# Reading an antibody interface with a UPF0033 domain protein

The starting design was an antibody Fv modelled against a UPF0033 domain-containing protein from Acetobacteraceae. It sat across the target's helices and neighbouring loops, held mainly by its heavy chain. All structures and binding outcomes described here came from computation, and none was measured.

Target sequence: MRRRRRAVHHAAMSETTLDVQGLTCPLPVLKANKALRSLPPGAKLVVLATDPASVKDFQAYSRETGHALVGFSESAGLYRFTLRKREEAKDAVAEPPG

Starting design: VH: EVQLVQSGAEVKKPGESLKISCKGSGYNIINHVTGWVRQMPGKGLEWMGIIVQVYSLLRYSPSFQGQVTISADKSITTAYLQWSSLKASDTAMYYCARYLVTDDYIGFDLWGQGTLVTVSS VL: DIVMTQTPLSSPVTLGQPASISCRSSQSVELEPNIYLLSWLQQRPGQPPRLLIYEASNRASGVPDRFSGSGAGTDFTLKISRVEAEDVGVYYCMQLLLNPHTFGGGTKVEIK

Computed backbone of the complex, before any changes:
Amino acid sequence: MRRRRRAVHHAAMSETTLDVQGLTCPLPVLKANKALRSLPPGAKLVVLATDPASVKDFQAYSRETGHALVGFSESAGLYRFTLRKREEAKDAVAEPPG
Amino acid sequence: EVQLVQSGAEVKKPGESLKISCKGSGYNIINHVTGWVRQMPGKGLEWMGIIVQVYSLLRYSPSFQGQVTISADKSITTAYLQWSSLKASDTAMYYCARYLVTDDYIGFDLWGQGTLVTVSS
Amino acid sequence: DIVMTQTPLSSPVTLGQPASISCRSSQSVELEPNIYLLSWLQQRPGQPPRLLIYEASNRASGVPDRFSGSGAGTDFTLKISRVEAEDVGVYYCMQLLLNPHTFGGGTKVEIK
Repeated sequence: MRRRRRAVHHAAMSETTLDVQGLTCPLPVLKANKALRSLPPGAKLVVLATDPASVKDFQAYSRETGHALVGFSESAGLYRFTLRKREEAKDAVAEPPG
Repeated sequence: EVQLVQSGAEVKKPGESLKISCKGSGYNIINHVTGWVRQMPGKGLEWMGIIVQVYSLLRYSPSFQGQVTISADKSITTAYLQWSSLKASDTAMYYCARYLVTDDYIGFDLWGQGTLVTVSS
Repeated sequence: DIVMTQTPLSSPVTLGQPASISCRSSQSVELEPNIYLLSWLQQRPGQPPRLLIYEASNRASGVPDRFSGSGAGTDFTLKISRVEAEDVGVYYCMQLLLNPHTFGGGTKVEIK
């Protein structure tokens, strides 16, 4: 049987954290998108990344999907992105991948 | 049923431009990761880069950065590989492939038939 | 870049006998504990590559069970339990953890 990766979450009221340190494009965004699908509208996902490309990738991802990029910090090569799951009305961006 | 269909073989001269295509049949290529791979005659496989149009992600292998352009056309669900000025050393087979992620990271599970590009004087 | 080193370069084999192909990575290709982003591809003569094994040990859809993958860390193996005529071709390992994604140099399997 194939082992499934456990989504990092604990409660709808708290932030979910996704650790993608050491991964490079496209994995940080693909894993973040998968995690966001499991979250209710308005919930926050904190993404920890080290790939410098992630800065531009998550800006583009936020613009194209409507998930808001509401936080960003960088310290010593660690990038921390905070994304807020968009509301269910999706009239601003391309259709999500199937 | 699900497949990647690439444009036909090309014979070109050095300095000419070229754009080859990769179209998904049975799935929407724009919504998935598409990669390009080069195979020089008698040689192994080389990863060139990837595009995910729906997220505006585009990433080149350092060896190909500035040498080719990877793009996609959302309106006709097609991905492209393009040269502005071909060199004889660009002679190779070029494959597009889908990088599939489900609960698992399946990787390049679907490959186009290849486009042979021949560049000679 | 993660360098992928395959051995042997060529594997002539008698029909019905096993074949074993080694792939070593210059650094870990582990995504998560026991999850390795290491694929095996088959390229038959004149054909595009075909996925055989993903995540080091999982057979792709439609791949016969005579193909198996194993390994951990930086050492991985593809085995063909009983080589058939249709198995002639070049086999590549590929890591998908870091950019650039990189391939092994290939192992040619042929019938002697």

Binder residues carry H: or L: for the heavy or light chain, and target residues have no prefix. Numbering is sequential along each chain.

In CDR-H2, H:Y55 lay against V29, N33, Y61 and T65, while H:S56 hydrogen-bonded to E64. Acidic residues in CDR-H3 and CDR-L1 paired with K31, K34 and the arginine-rich N-terminus. CDR-L3 met the loop bearing T24 and C25. Each design below was built from and compared with the best so far, called the parent sequence.

## 1. H:Y55->R

The model suggested that H:Y55->R left affinity for the target far lower than before. The tyrosine had covered a helical patch and hydrogen-bonded to N33, whereas arginine only grazed E64. The pose shifted, and H:S56 lost its hold on E64. A flexible, charged chain was probably a poor replacement for a broad ring on this partly hydrophobic surface.

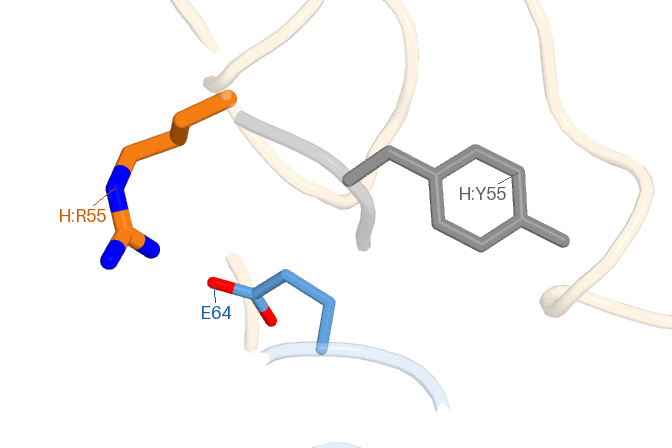
H:Y55->R near E64, with the old binder laid onto the new pose, the old side chain gray, the new one orange and target residues blue. These views use one predicted model apiece and draw its polar contacts as dashes; the text goes by what most predictions agree on, which may be fewer bonds.

## 2. L:N99->T

Following L:N99->T, the complex showed improved predicted binding. This CDR-L3 position kept its backbone hydrogen bond to T24, and traded packing there and a bond to the C25 backbone for a side-chain hydrogen bond to T24. Threonine holds its hydroxyl close to the main chain, which may have suited such a near partner. This design became the parent sequence.

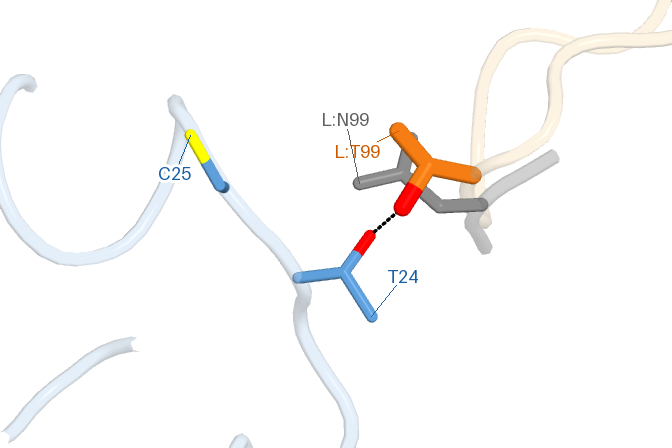
L:N99->T with target residues T24 and C25.

## 3. L:E32->S

Checked in silico, L:E32->S looked like a large downgrade. The CDR-L1 glutamate had formed a salt bridge with K31. Serine, short and neutral, found no lasting partner, and the binder moved. A negative charge with enough reach seemed to help anchor this loop, and the glutamate stayed.

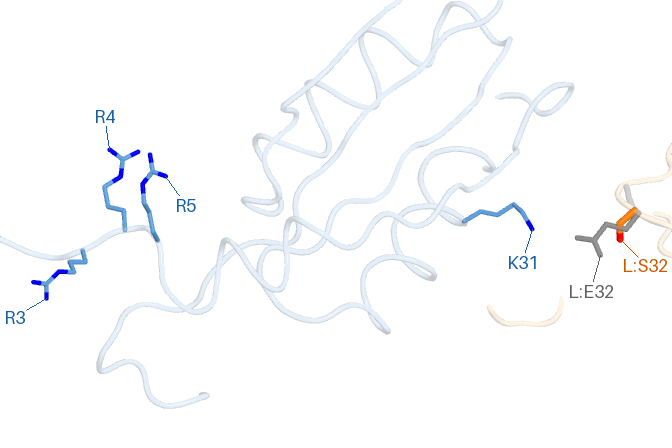
L:E32->S with target residues R3, R4, R5 and K31.

## 4. H:D104->E

Given H:D104->E, the model expected essentially unaltered binding. The CDR-H3 aspartate had paired with R2, while the longer glutamate made no consistent contact. A salt bridge to a probably mobile, solvent-exposed terminus may have been worth little. The parent sequence was kept.

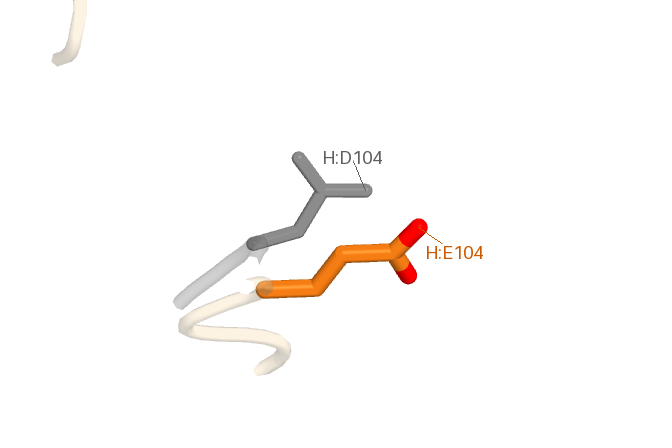
H:D104->E, with the old binder laid onto the new pose and no target residue near enough to draw.

## 5. H:N31->Y

Once H:N31->Y was in place, the binder was predicted to hold the target about as before. The CDR-H1 asparagine had brushed P97, and tyrosine rested against P96. Aromatic rings often pack well on proline, but these prolines lay in the C-terminal tail, perhaps too flexible to reward the contact. The substitution was not carried forward.

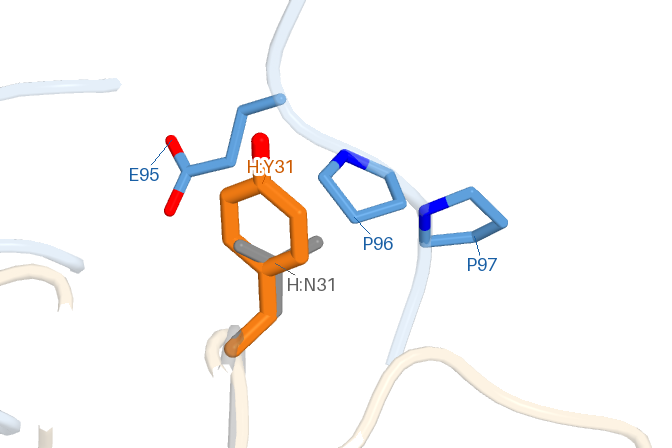
H:N31->Y with target residues E95, P96 and P97.

## 6. H:N31->Q

The model suggested that H:N31->Q left affinity about where it was. The longer amide reached G98 as well as P97, but only skimmed them. With neither a ring nor a longer polar chain making a difference, the position appeared peripheral, and asparagine remained.

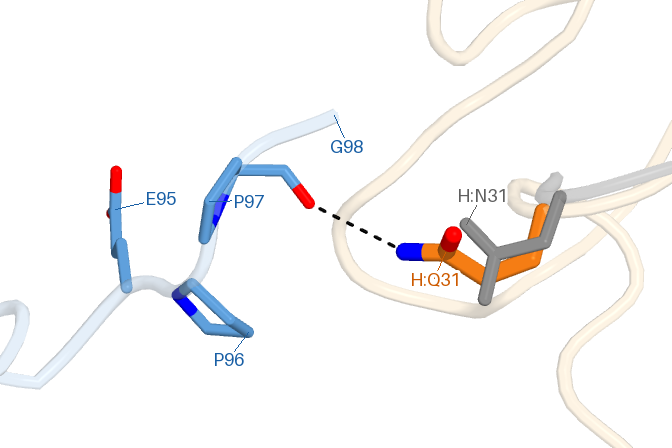
H:N31->Q with target residues E95, P96, P97 and G98.

## 7. H:L57->K

Following H:L57->K, the modelled complex showed impaired binding. This CDR-H2 leucine had lain against V29 and D57. Lysine formed a salt bridge with D57 and touched C25, but left V29 as the pose shifted.

H:V33, H:V52 and H:V54 gained packing, yet H:Y55 lost T65 and its hydrogen bond to N33, and H:S56 lost its bond to E64. The new charge pair apparently could not repay the disruption around it, so leucine was retained.

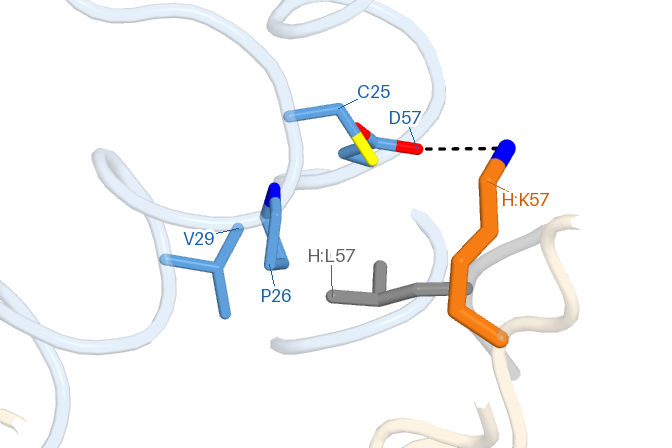
H:L57->K with target residues C25, P26, V29 and D57.

## 8. L:T99->R

In silico, L:T99->R looked like a severe downgrade. Arginine reached D51 for a salt bridge but gave up the hydrogen bonding to T24. The binder repositioned, and H:R59, which had paired with D51 in the parent sequence, switched to D57. The new arginine may simply have displaced an existing partner while sacrificing the loop contact. Threonine stayed.

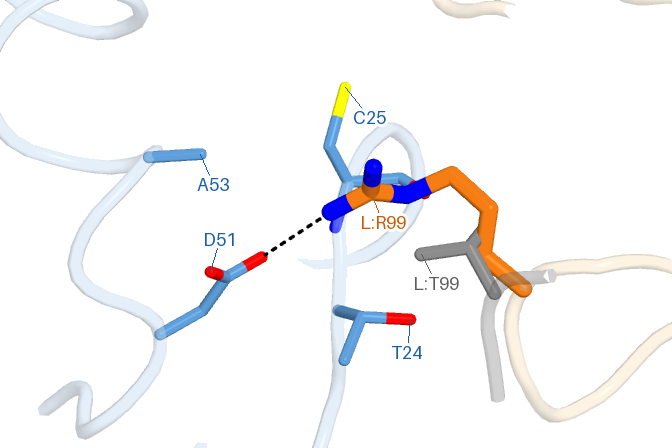
L:T99->R with target residues T24, C25, D51 and A53.

## 9. L:T99->H

Given L:T99->H, the model expected diminished binding. Histidine preserved the backbone hydrogen bond and leaned on T24, but lacked threonine's side-chain bond to it. Asparagine had lacked that bond too, suggesting that a small, well-placed hydroxyl mattered more here than packing. The parent sequence was unchanged.

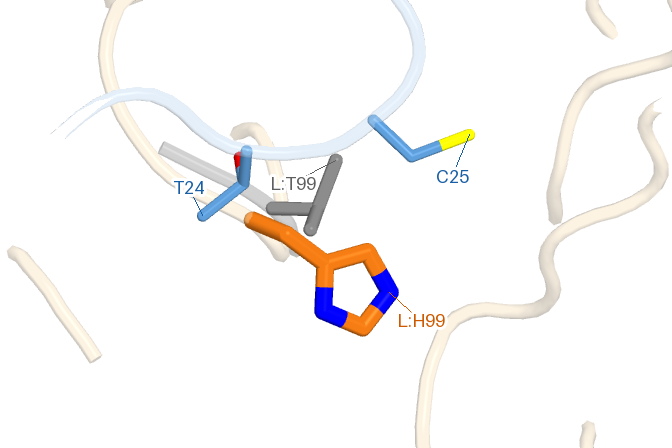
L:T99->H with target residues T24 and C25.

## 10. H:Y55->R

Once H:Y55->R was made again, now alongside L:T99, the binder was predicted to bind far more loosely. Tyrosine's footprint here had also included L30 and P97, and arginine kept only Y61. The pose moved, separating H:L57 from V29 and breaking the hydrogen bonds from H:S56 to E64 and H:Y105 to K31. The light-chain gain evidently could not compensate, and tyrosine was kept.

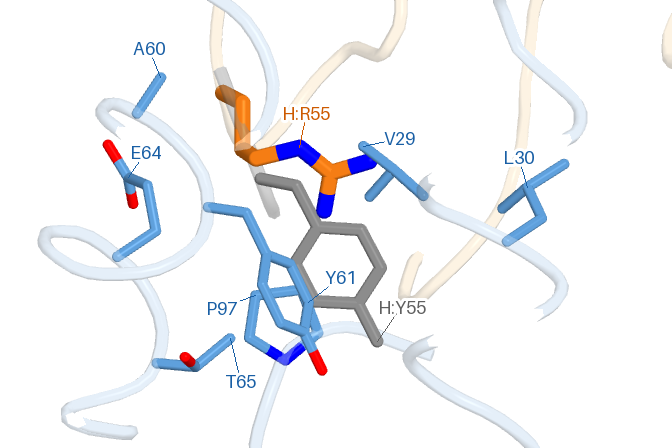
H:Y55->R with target residues including V29, L30, Y61, T65 and P97.

## 11. L:L96->S

The model suggested that L:L96->S left affinity higher than before. The CDR-L3 leucine had only grazed L27, and serine made no stable target contact. Elsewhere, H:I106 settled against L27, while H:Y105 lost its hydrogen bond to K31. Removing bulk may have let CDR-H3 fit better, though serine's own contacts offered no explanation. This design became the parent sequence.

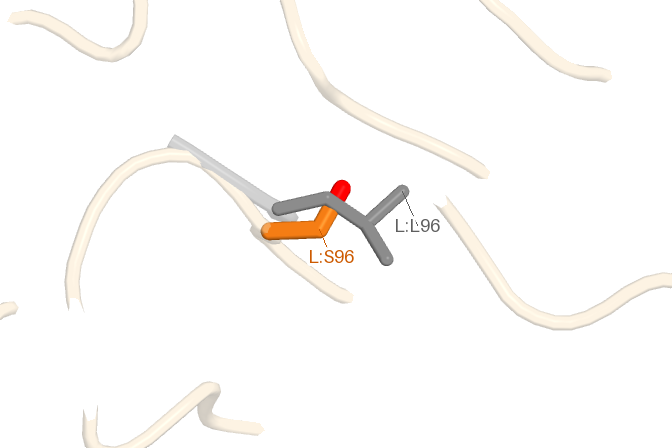
L:L96->S, with no target residue near enough to draw.

## 12. H:V52->L

Following H:V52->L, the complex showed improved computed binding. A glancing contact with P26 gave way to an equally light one with L30. H:Y55 ceased packing against L30, and L:L31 gained a backbone hydrogen bond to R5. The larger side chain may have subtly reseated CDR-H2, but the contacts did not clearly explain the gain. The substitution joined the parent sequence.

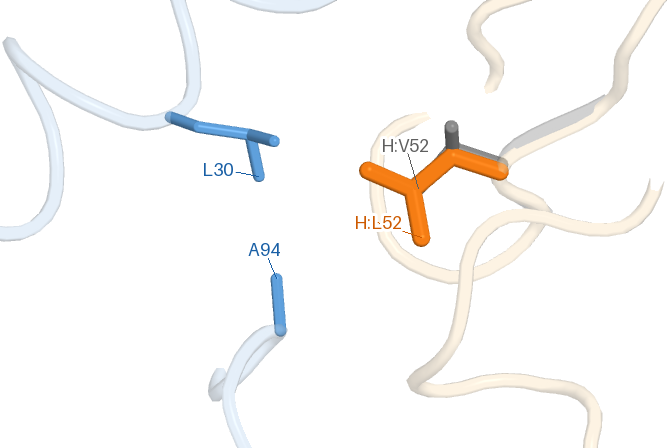
H:V52->L near target residues L30 and A94, with the old binder laid onto the new pose.

## 13. H:Y55->W

Checked in silico, H:Y55->W looked like a wash. Tryptophan covered V29, N33, Y61 and T65 and added L30, but made no hydrogen bond to N33. Either that bond contributed little or the extra packing offset it. The parent sequence kept tyrosine.

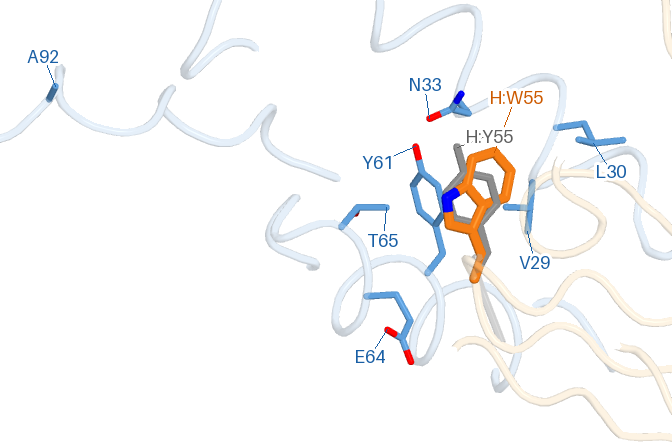
H:Y55->W with target residues including V29, L30, N33, Y61 and T65.

## 14. H:Y55->I

Given H:Y55->I, the model expected greatly diminished binding. Isoleucine retained V29 and Y61 but met A60 and E64 in place of N33 and T65. In the shifted pose, CDR-H1 picked up A92 and A94 in the tail, while H:S56 lost E64 and H:L57 lost V29. Hydrophobicity alone seemed insufficient without a broad, flat ring, and the design was set aside.

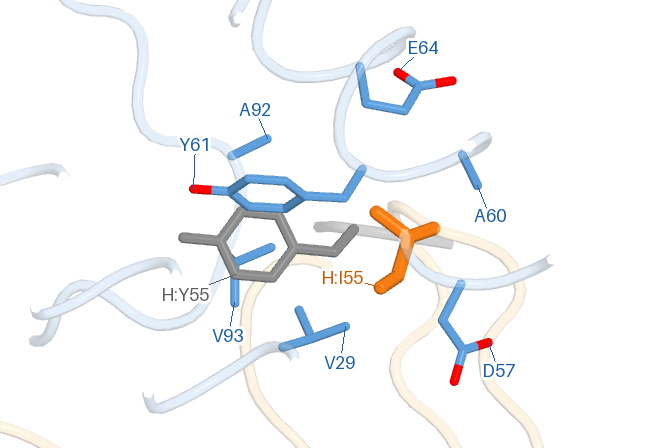
H:Y55->I with target residues including V29, A60, Y61, E64 and A92.

## 15. H:Y55->H

Once H:Y55->H was introduced, the binder was predicted to hold the target much more loosely. Histidine packed only against Y61, the pose changed, and L:L31 and L:E32 lost their contacts with R5. Although aromatic, histidine was probably too small and polar to span the patch that tyrosine and tryptophan had covered. Tyrosine again remained.

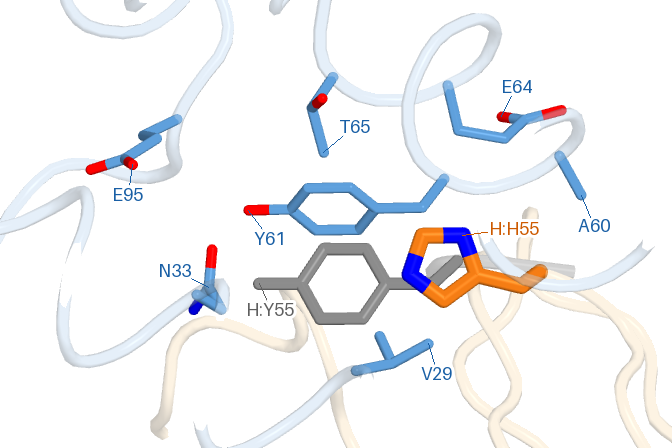
H:Y55->H with target residues including V29, N33, Y61 and T65.

## 16. H:R59->K

The model suggested that H:R59->K left affinity roughly where it was. This CDR-H2 position exchanged its salt bridge with D51 for packing against C25, and L:L31 lost its backbone bond to R5. The lost interactions may have been minor, or balanced by the new contact. The parent sequence was retained.

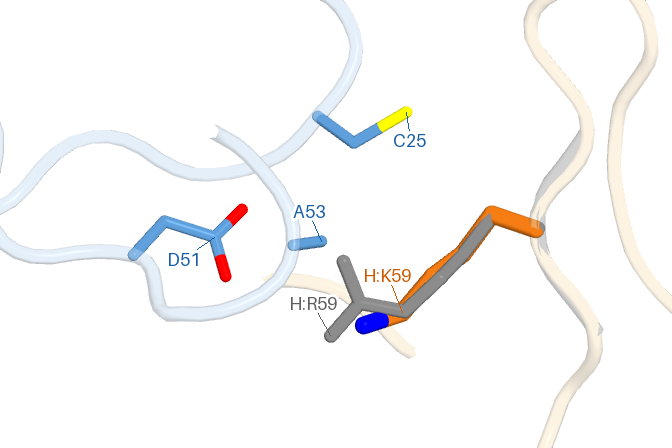
H:R59->K with target residues C25, D51 and A53.

## The final design and what the predictions favored

Design 12 was the best overall. It carried L:N99->T/L:L96->S/H:V52->L and was predicted to bind far better than the start, with a confidently modelled interface.

Final design: VH: EVQLVQSGAEVKKPGESLKISCKGSGYNIINHVTGWVRQMPGKGLEWMGIILQVYSLLRYSPSFQGQVTISADKSITTAYLQWSSLKASDTAMYYCARYLVTDDYIGFDLWGQGTLVTVSS VL: DIVMTQTPLSSPVTLGQPASISCRSSQSVELEPNIYLLSWLQQRPGQPPRLLIYEASNRASGVPDRFSGSGAGTDFTLKISRVEAEDVGVYYCMQSLLTPHTFGGGTKVEIK

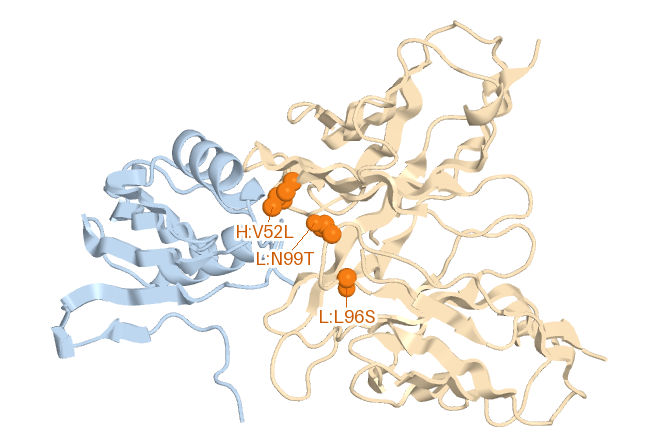
The whole final complex, with the target pale blue, the binder pale orange and the side chains that differ from the start as orange spheres.

The predictions favored a large aromatic, tyrosine or tryptophan, at H:55 to span V29, N33, Y61 and T65. Beside it, H:S56 bonded to E64 and hydrophobic H:L57 covered V29, while leucine was preferred to valine at H:52. On the light chain, they favored threonine at L:99 for hydrogen bonding to T24, glutamate at L:32 facing the target's basic residues, and a small serine at L:96.

In the final model, CDR-H3 placed H:V101 and H:I106 on the hydrophobic surface of P26, L27 and L30, and paired H:D103 with R6 and K34, although no substitution tested these residues. H:31, H:59 and H:104 tolerated the replacements tried.

The changes to avoid were a smaller or charged residue at H:55, a bulky one at L:99 and loss of the acid at L:32. The predictions also disfavored new salt bridges, at H:57 or L:99, that came at the cost of established packing or hydrogen bonds.